The target is 4-diphosphocytidyl-2-C-methyl-D-erythritol kinase from Dechloromonas aromatica.

Target sequence: MWPAPAKLNLFLHVIGRRADGYHLLQTVFRFIDRADTLRFEPRSDGEIVLATPIPGVPTDSDLTVRAARLLQQASACRQGATIHLDKQLPMGGGLGGGSSDAATVLLALNHLWQTGLTRPQLEKLGLTLGADVPVFVHGHNTFAEGIGEAFTDIELPPQSYLVLHPAIHVPTAAIFGAPELKRDTPPIRHGEWQPGQGHNDLEAVACAKFPAVAEYLNWLKQHAPQAMMTGSGACVFAGFASRREAEAILAQCPADMNAWIADGLGEHPLAKIS

Starting binder sequence: DPEELFEKFMKFLMKNYESGILSAEEAIKLNAEFLKLVYGIDIDPDLLSEEQLIMLIRQDYNDILN

Computed backbone of the complex, before any changes:
Amino acid sequence: MWPAPAKLNLFLHVIGRRADGYHLLQTVFRFIDRADTLRFEPRSDGEIVLATPIPGVPTDSDLTVRAARLLQQASACRQGATIHLDKQLPMGGGLGGGSSDAATVLLALNHLWQTGLTRPQLEKLGLTLGADVPVFVHGHNTFAEGIGEAFTDIELPPQSYLVLHPAIHVPTAAIFGAPELKRDTPPIRHGEWQPGQGHNDLEAVACAKFPAVAEYLNWLKQHAPQAMMTGSGACVFAGFASRREAEAILAQCPADMNAWIADGLGEHPLAKIS
Amino acid sequence: DPEELFEKFMKFLMKNYESGILSAEEAIKLNAEFLKLVYGIDIDPDLLSEEQLIMLIRQDYNDILN
Repeated sequence: MWPAPAKLNLFLHVIGRRADGYHLLQTVFRFIDRADTLRFEPRSDGEIVLATPIPGVPTDSDLTVRAARLLQQASACRQGATIHLDKQLPMGGGLGGGSSDAATVLLALNHLWQTGLTRPQLEKLGLTLGADVPVFVHGHNTFAEGIGEAFTDIELPPQSYLVLHPAIHVPTAAIFGAPELKRDTPPIRHGEWQPGQGHNDLEAVACAKFPAVAEYLNWLKQHAPQAMMTGSGACVFAGFASRREAEAILAQCPADMNAWIADGLGEHPLAKIS
Repeated sequence: DPEELFEKFMKFLMKNYESGILSAEEAIKLNAEFLKLVYGIDIDPDLLSEEQLIMLIRQDYNDILN
């Protein structure tokens, strides 16, 4: 059984753009204990088979299948696998669920197939699959810069998180392509960031364009002023020093809001796999 | 329903992009037109690199899969 945990962005600043227009970010990624679970069955025929196909999605387009095939190609491995995914996370929502699954495929099959690729090599492969895949391969809570791939690891205090999930998808291209997005937030030096500092620069755009995000975030802020959107949304969250504090607010949550509690992890469960 | 339309559109878009029927430029243009028509959202593709736009479109596709 191979875990694929979610992440939260404890802040997210857009600090500029490269000359080619690619947005430059600063964020802190924190892994949380809510996770998907993957299982792999060996195949001698070299085929990659998805045991839990998504209706209407070609297998070749599935991110876990793409990750497995990318590893086959990069390592010249002749082995295959049947992939079983027990999905507990949404694919998006600002939680990185799909990217986490892809990263777990890379890590697990690198180990099971004995391909010999290093973790930095797997991070580089992961970048071609998605911007967040490298941090899940990396496996440590981290201050991230650049396009989200330049890591400086950090230690974070224990926290419990109340997460609210509006039943909508926020198209990420709609947020980053918005003319009104603030793109010039001054950089923070990684050694100077403390938990609770910063905000999510994507949040104002998401709230203005997607009322459900605004409604959930506003409710949560009334109970926890530190509340923030994670990633480009739609999930919003608030961190607490104790699980009891998070539970007290969850008990007040309207029944029709999808809400749950997760604890922050000290590191990814697969951080030490080789 | 915008969520159902988005799912169907993203499946159409990625199928035709991956197969080579649509260029990156064409996929980006169609995505921008879809966001305007269905969500009423105007994006400026000149604010992002082509590489980042394609990556974000692919991320949105992956994010809507069940």

All structures and binding effects described here are computed predictions; none has been measured.

The first variant carries E3T, D44E, S49D and L65A. In the starting binder, E3 lies against the target's I168 and H169, D44 pairs backbones with its G177, S49 rests on its D20 to Y22, and L65 meets its I54 and V57. For this variant, predicted affinity relative to the starting design falls. E44 keeps the backbone pairing, but T3 loses a hydrogen bond to H169, and D49 and A65 only graze their neighbours. The new carboxylate at 49 may be unwelcome beside the target's acidic D20.

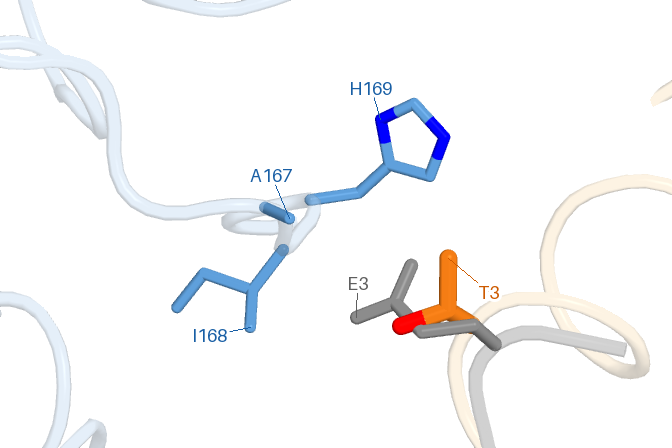
E3T near the target's I168 and H169, with the old side chain gray, the new one orange and target residues blue. Dashes in these pictures mark polar contacts in a single prediction; a bond that most other predictions lack is treated as absent in the text.

The starting design, still the running best, next receives L35F, L48M and Q52E. L35 sits on the target's P171 and A174, L48 on its H23 and F176, and Q52 hydrogen-bonds to its H23. The combination is a predicted loss for binding. E52 preserves those bonds and M48 trades H23 for G177, while F35 loses A174 and the binder's Y39 and I41 also shed contacts. A phenyl ring may be too bulky for this closely fitted patch.

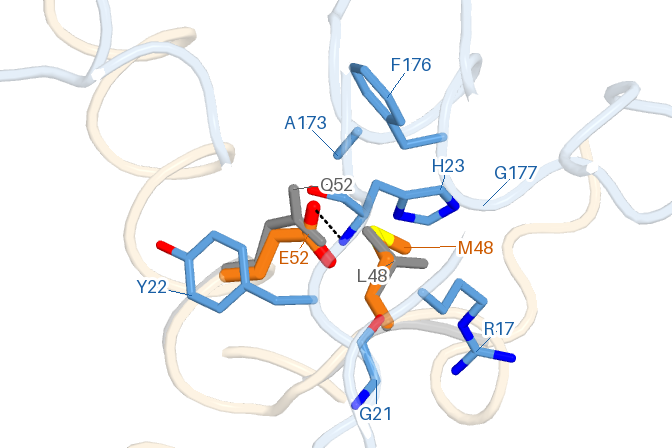
L48M and Q52E beside the target's Y22, H23, F176 and G177.

F6S, L35M, R58D and N66Q follow. F6 covers the target's H169 and P171, L35 shares that proline, R58 lies near the like-charged target R66, and N66 brushes the target's I54. I'd call this set a heavy loser for predicted binding. No reliable pose emerges, so contacts cannot explain the result, though replacing F6 with a small polar residue plausibly removes useful hydrophobic cover.

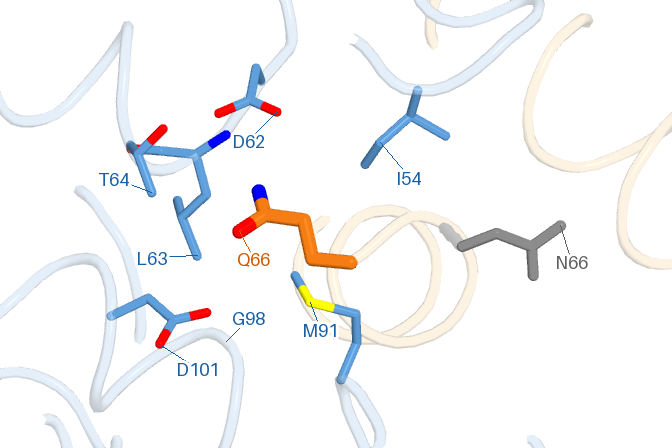
N66Q near the target's I54, D62 and L63, with the variant laid onto the earlier design's pose.

Another variant combines E3G, L47M, L48R and Q52N. E3 bonds to the target's H169 backbone, L47 rests on its P179 and R183 with a backbone bond to R17, and L48 and Q52 both touch its H23. With these changes, the modelled affinity of the binder falls. G3 and M47 find no lasting partner, R48 bonds to the target's A19 backbone, and the shorter N52 reaches Y22 without H23. Losing several anchors at once probably outweighs the new bonds.

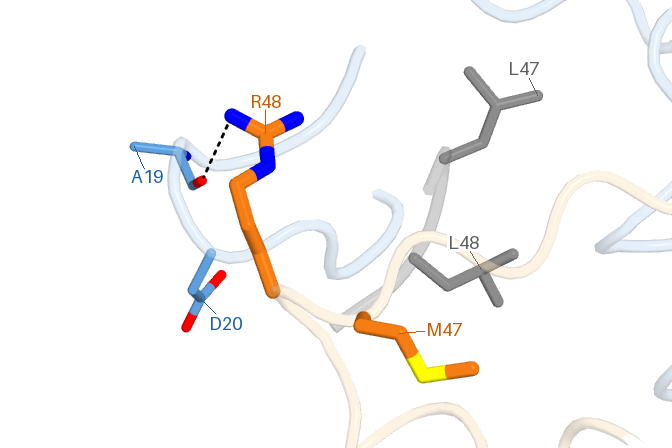
L47M and L48R near the target's A19 and D20, with the old binder laid onto the new pose.

Y39L, D46I, E51S and R58F come next. Y39 lies on the target's P171 and F210, D46 skims its R17, E51 forms a salt bridge with its R18, and R58 neighbours its R66. The variant is likely a far poorer binder than the running best. I46 gains a backbone bond to R17 and F58 removes the like-charge pairing, but the salt bridge disappears and L39 hardly reaches P171. The missing tyrosine ring and salt bridge are both plausible causes.

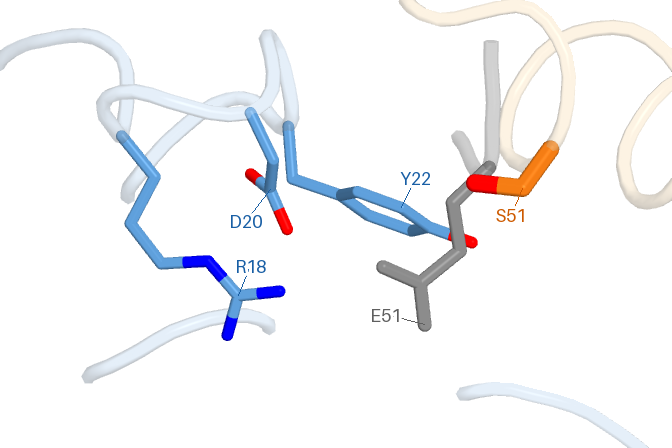
E51S beside the target's R18, D20 and Y22.

L35F is then joined by N62Y and N66H. The original L35 contacts the target's P171 and A174, N62 its L63, and N66, faintly, its I54. For this variant, computed affinity relative to the running best falls. Y62 adds hydrogen bonds to the target's S61 and R66, while H66 makes only glancing contacts. Once more F35 loses A174 and the binder's Y39 leaves P171, which strengthens the suspicion of crowding at 35.

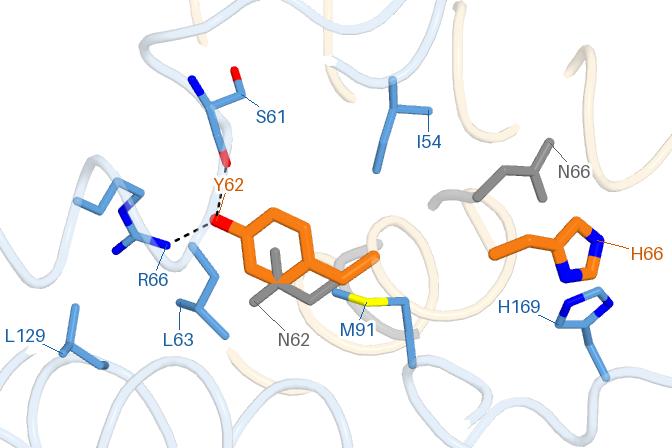
N62Y and N66H among the target's S61, L63, R66 and M91.

The next changes are Y39D, S49T and L56I. Y39 spans the target's P171 and F210, S49 its D20 to Y22, and L56 its T172, A173 and F176. Together they are a large predicted loss for binding. I56 keeps the same partners, T49 retains only G21, and D39 has no stable contact. A short, charged side chain seems a poor substitute for an aromatic ring on this nonpolar surface.

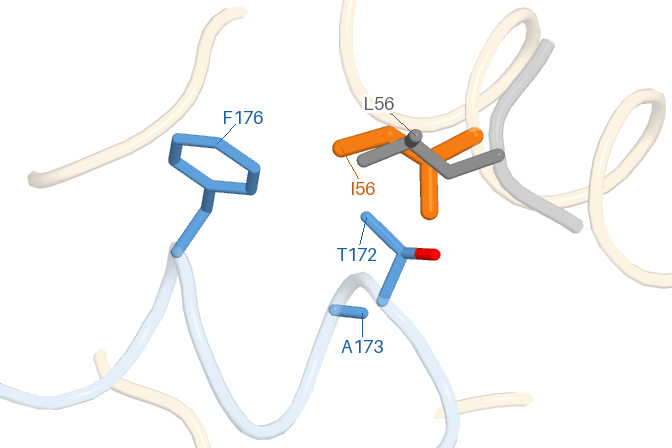
L56I against the target's T172, A173 and F176.

F6L, L47H and L65E alter three hydrophobic contacts: F6 with the target's H169 and P171, L47 with its P179 and R183, and L65 with its I54 and V57. I'd call the trio a substantial loser in predicted affinity. L6 and H47 keep their partners, and H47 even adds a hydrogen bond to R183, so the contacts do not account well for so large a drop. E65 loses I54 and places a charge against V57, which may be costly.

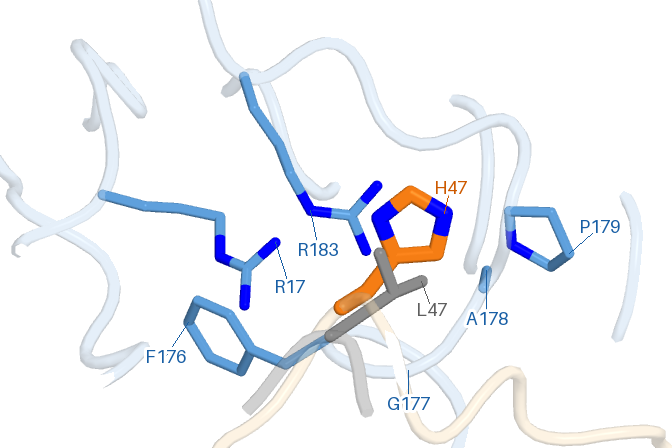
L47H beside the target's R17, P179 and R183.

A further variant makes Y39V, D44M, L47Y and L48Q. Y39 engages the target's P171 and F210, D44 its G177 backbone, L47 its R17, P179 and R183, and L48 its H23 and F176. With this set, the binder's expected affinity falls sharply. M44 keeps the backbone bond, but V39 loses P171, Y47 loses P179 and Q48 loses F176. Thinner nonpolar packing is the likely reason, and every replacement of Y39 has now accompanied a steep decline.

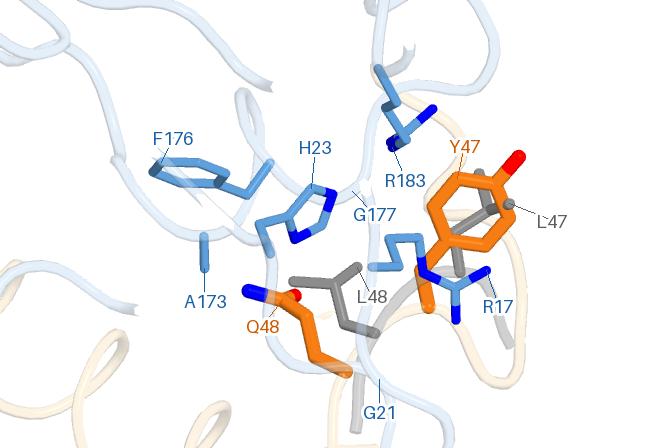
L47Y and L48Q near the target's R17, H23, F176 and R183.

S49Q, D60R and L65V are tried together. S49 rests on the target's D20 to Y22 and L65 on its I54 and V57, while D60 hydrogen-bonds to its H169, the T172 side chain and the backbone of T172 and A173. The result is likely a much weaker binder than the running best. The pose is too uncertain to read, but a long, positive arginine could hardly replace a compact carboxylate accepting hydrogen bonds there.

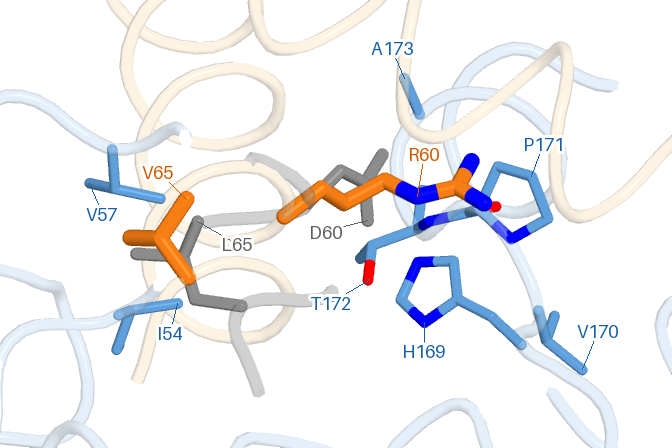
D60R and L65V near the target's V57, H169 and T172, with the variant laid onto the earlier design's pose.

L65V also appears with I43V and Y61I. I43 touches the target's A174 and G177, Y61 its S61, and L65 its I54 and V57. For this variant, predicted affinity stays about level, and the running best is unchanged. V43 makes only light contact, I61 none that persists, and V65 keeps V57 alone. The lost contacts appear dispensable, or are offset by new ones such as the binder's N62 bonding to the target's L129 backbone.

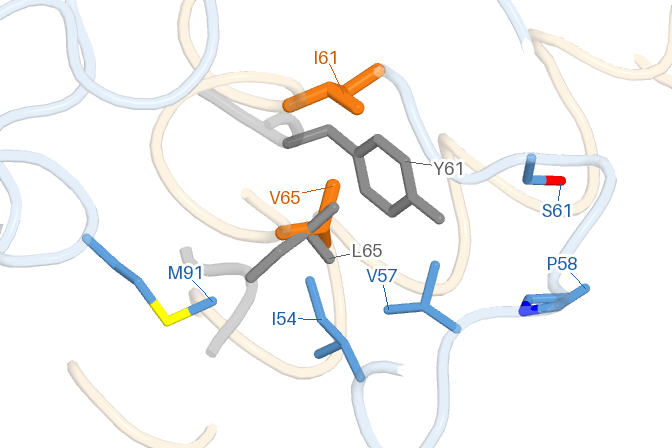
L65V and Y61I near the target's I54, V57 and S61.

Next are L47V, Q52V, M55Q and D63N. L47 lies on the target's P179 and R183, Q52 bonds to its H23, M55 touches its A131, and D63 its G92 and H169. The set is roughly binding-neutral in the model and is not kept. V52 gives up H23 and Q55 leaves A131, but V47 retains the backbone bond to the target's R17, and N63 gains one with G92. Gains and losses may simply cancel.

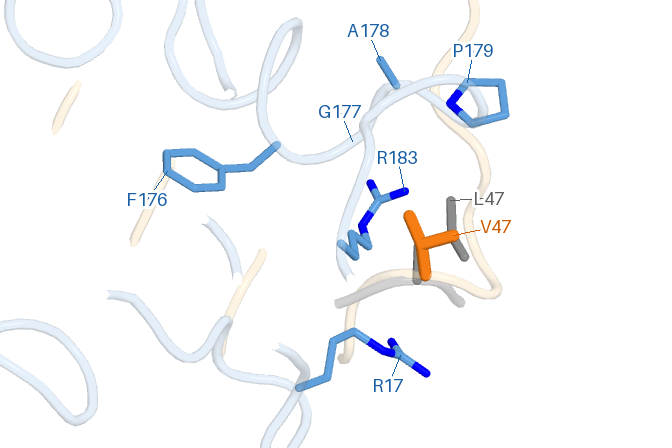
L47V beside the target's R17, G177 and R183.

D63N is then combined with L65T and N66H. D63 contacts the target's G92 and H169, L65 its I54 and V57, and N66 scarcely meets its I54. I'd call this a predicted winner for binding the target, and it becomes the running best. N63 again pairs backbones with G92, and T65 stays on V57. H66 now hydrogen-bonds to the target's D62, bonds through its backbone to K87, and nestles against L63 and G98. A better-anchored C-terminus probably explains the gain, although D63N and N66H have each appeared without improvement in other combinations.

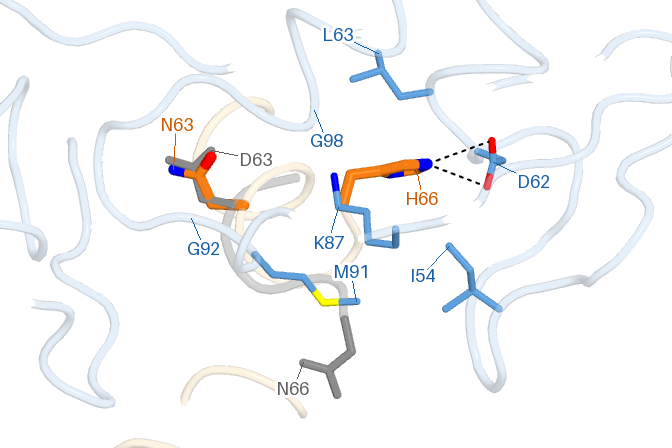
N66H and D63N among the target's D62, K87 and G92, with the old binder laid onto the new pose.

This new running best receives E3D, L48M, Q52E and N62Y. In it, E3 touches the target's I168 and bonds to H169, while L48 meets only its F176, Q52 only its Y22, and N62 its L63. With these changes, predicted affinity rises, and all are carried forward. D3 keeps the bond to the H169 backbone, M48 adds G177, E52 restores hydrogen bonds to H23, and Y62 bonds to the target's R66. The added polar contacts probably help, though no change is isolated. L48M, Q52E and N62Y previously lost only alongside L35F, which further implicates that change.

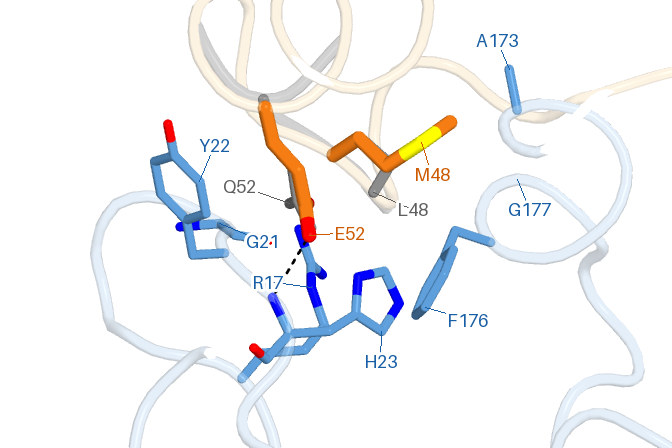
L48M and Q52E against the target's Y22, H23, F176 and G177.

D3E, R58P and D60S are made on that design. D3 lies on the target's I168 and H169, R58 sits near its R66, and D60 bonds to its T172. This variant is likely a far poorer binder than the running best and is set aside. It yields no trustworthy pose. Since glutamate served at position 3 earlier, the likelier causes are proline disrupting the binder's third helix and serine failing to replace the carboxylate at 60.

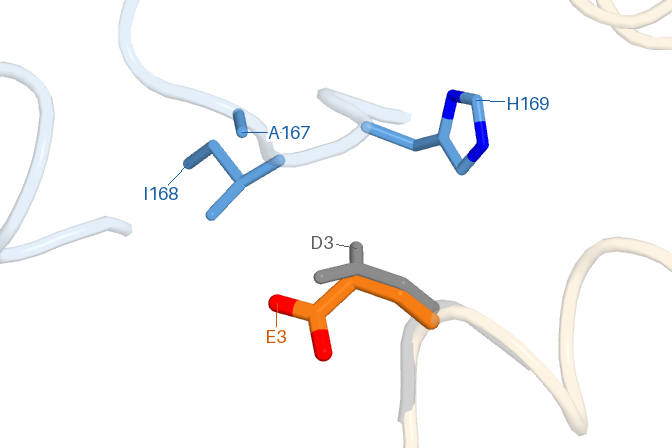
D3E near the target's I168 and H169, with the variant laid onto the earlier design's pose.

The best design overall thus carries E3D, L48M, Q52E, N62Y, D63N, L65T and N66H. It is predicted, with a confidently modelled interface, to bind better than the start.

Final binder sequence: DPDELFEKFMKFLMKNYESGILSAEEAIKLNAEFLKLVYGIDIDPDLMSEEELIMLIRQDYYNITH

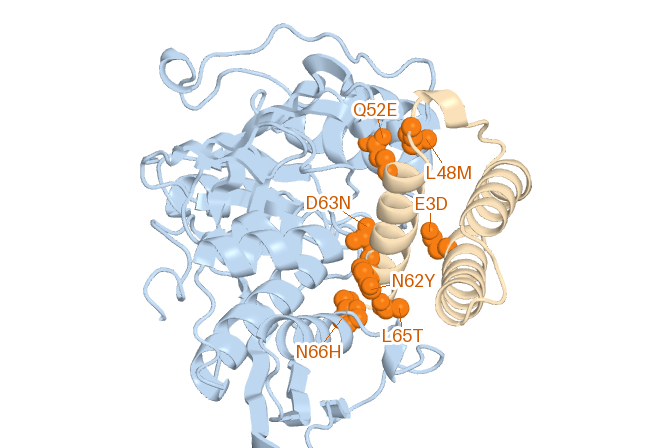
The final complex, with the target pale blue, the binder pale orange and side chains that differ from the start as orange spheres.

The predictions favor a binder that covers the target's P171 with aromatic rings at 6 and 39 and leucine at 35, and meets its F176 with aliphatic side chains at 48 and 56. Around this core they favor polar anchors: an acidic residue at 3 by the target's H169, aspartate at 60 on T172, glutamate at 52 on H23, and tyrosine at 62 reaching R66. Backbone bonds from 44, 47 and 63 hold the target's G177, R17 and G92, and histidine at 66, with asparagine at 63 and threonine at 65, engages its D62 and K87. Binder positions 43 and 61 seem more forgiving. Although changes were only tested in groups, the predictions argue against phenylalanine at 35, smaller residues at 6 or 39, replacing D60, proline within the third helix, and negative charge at 49 or 65.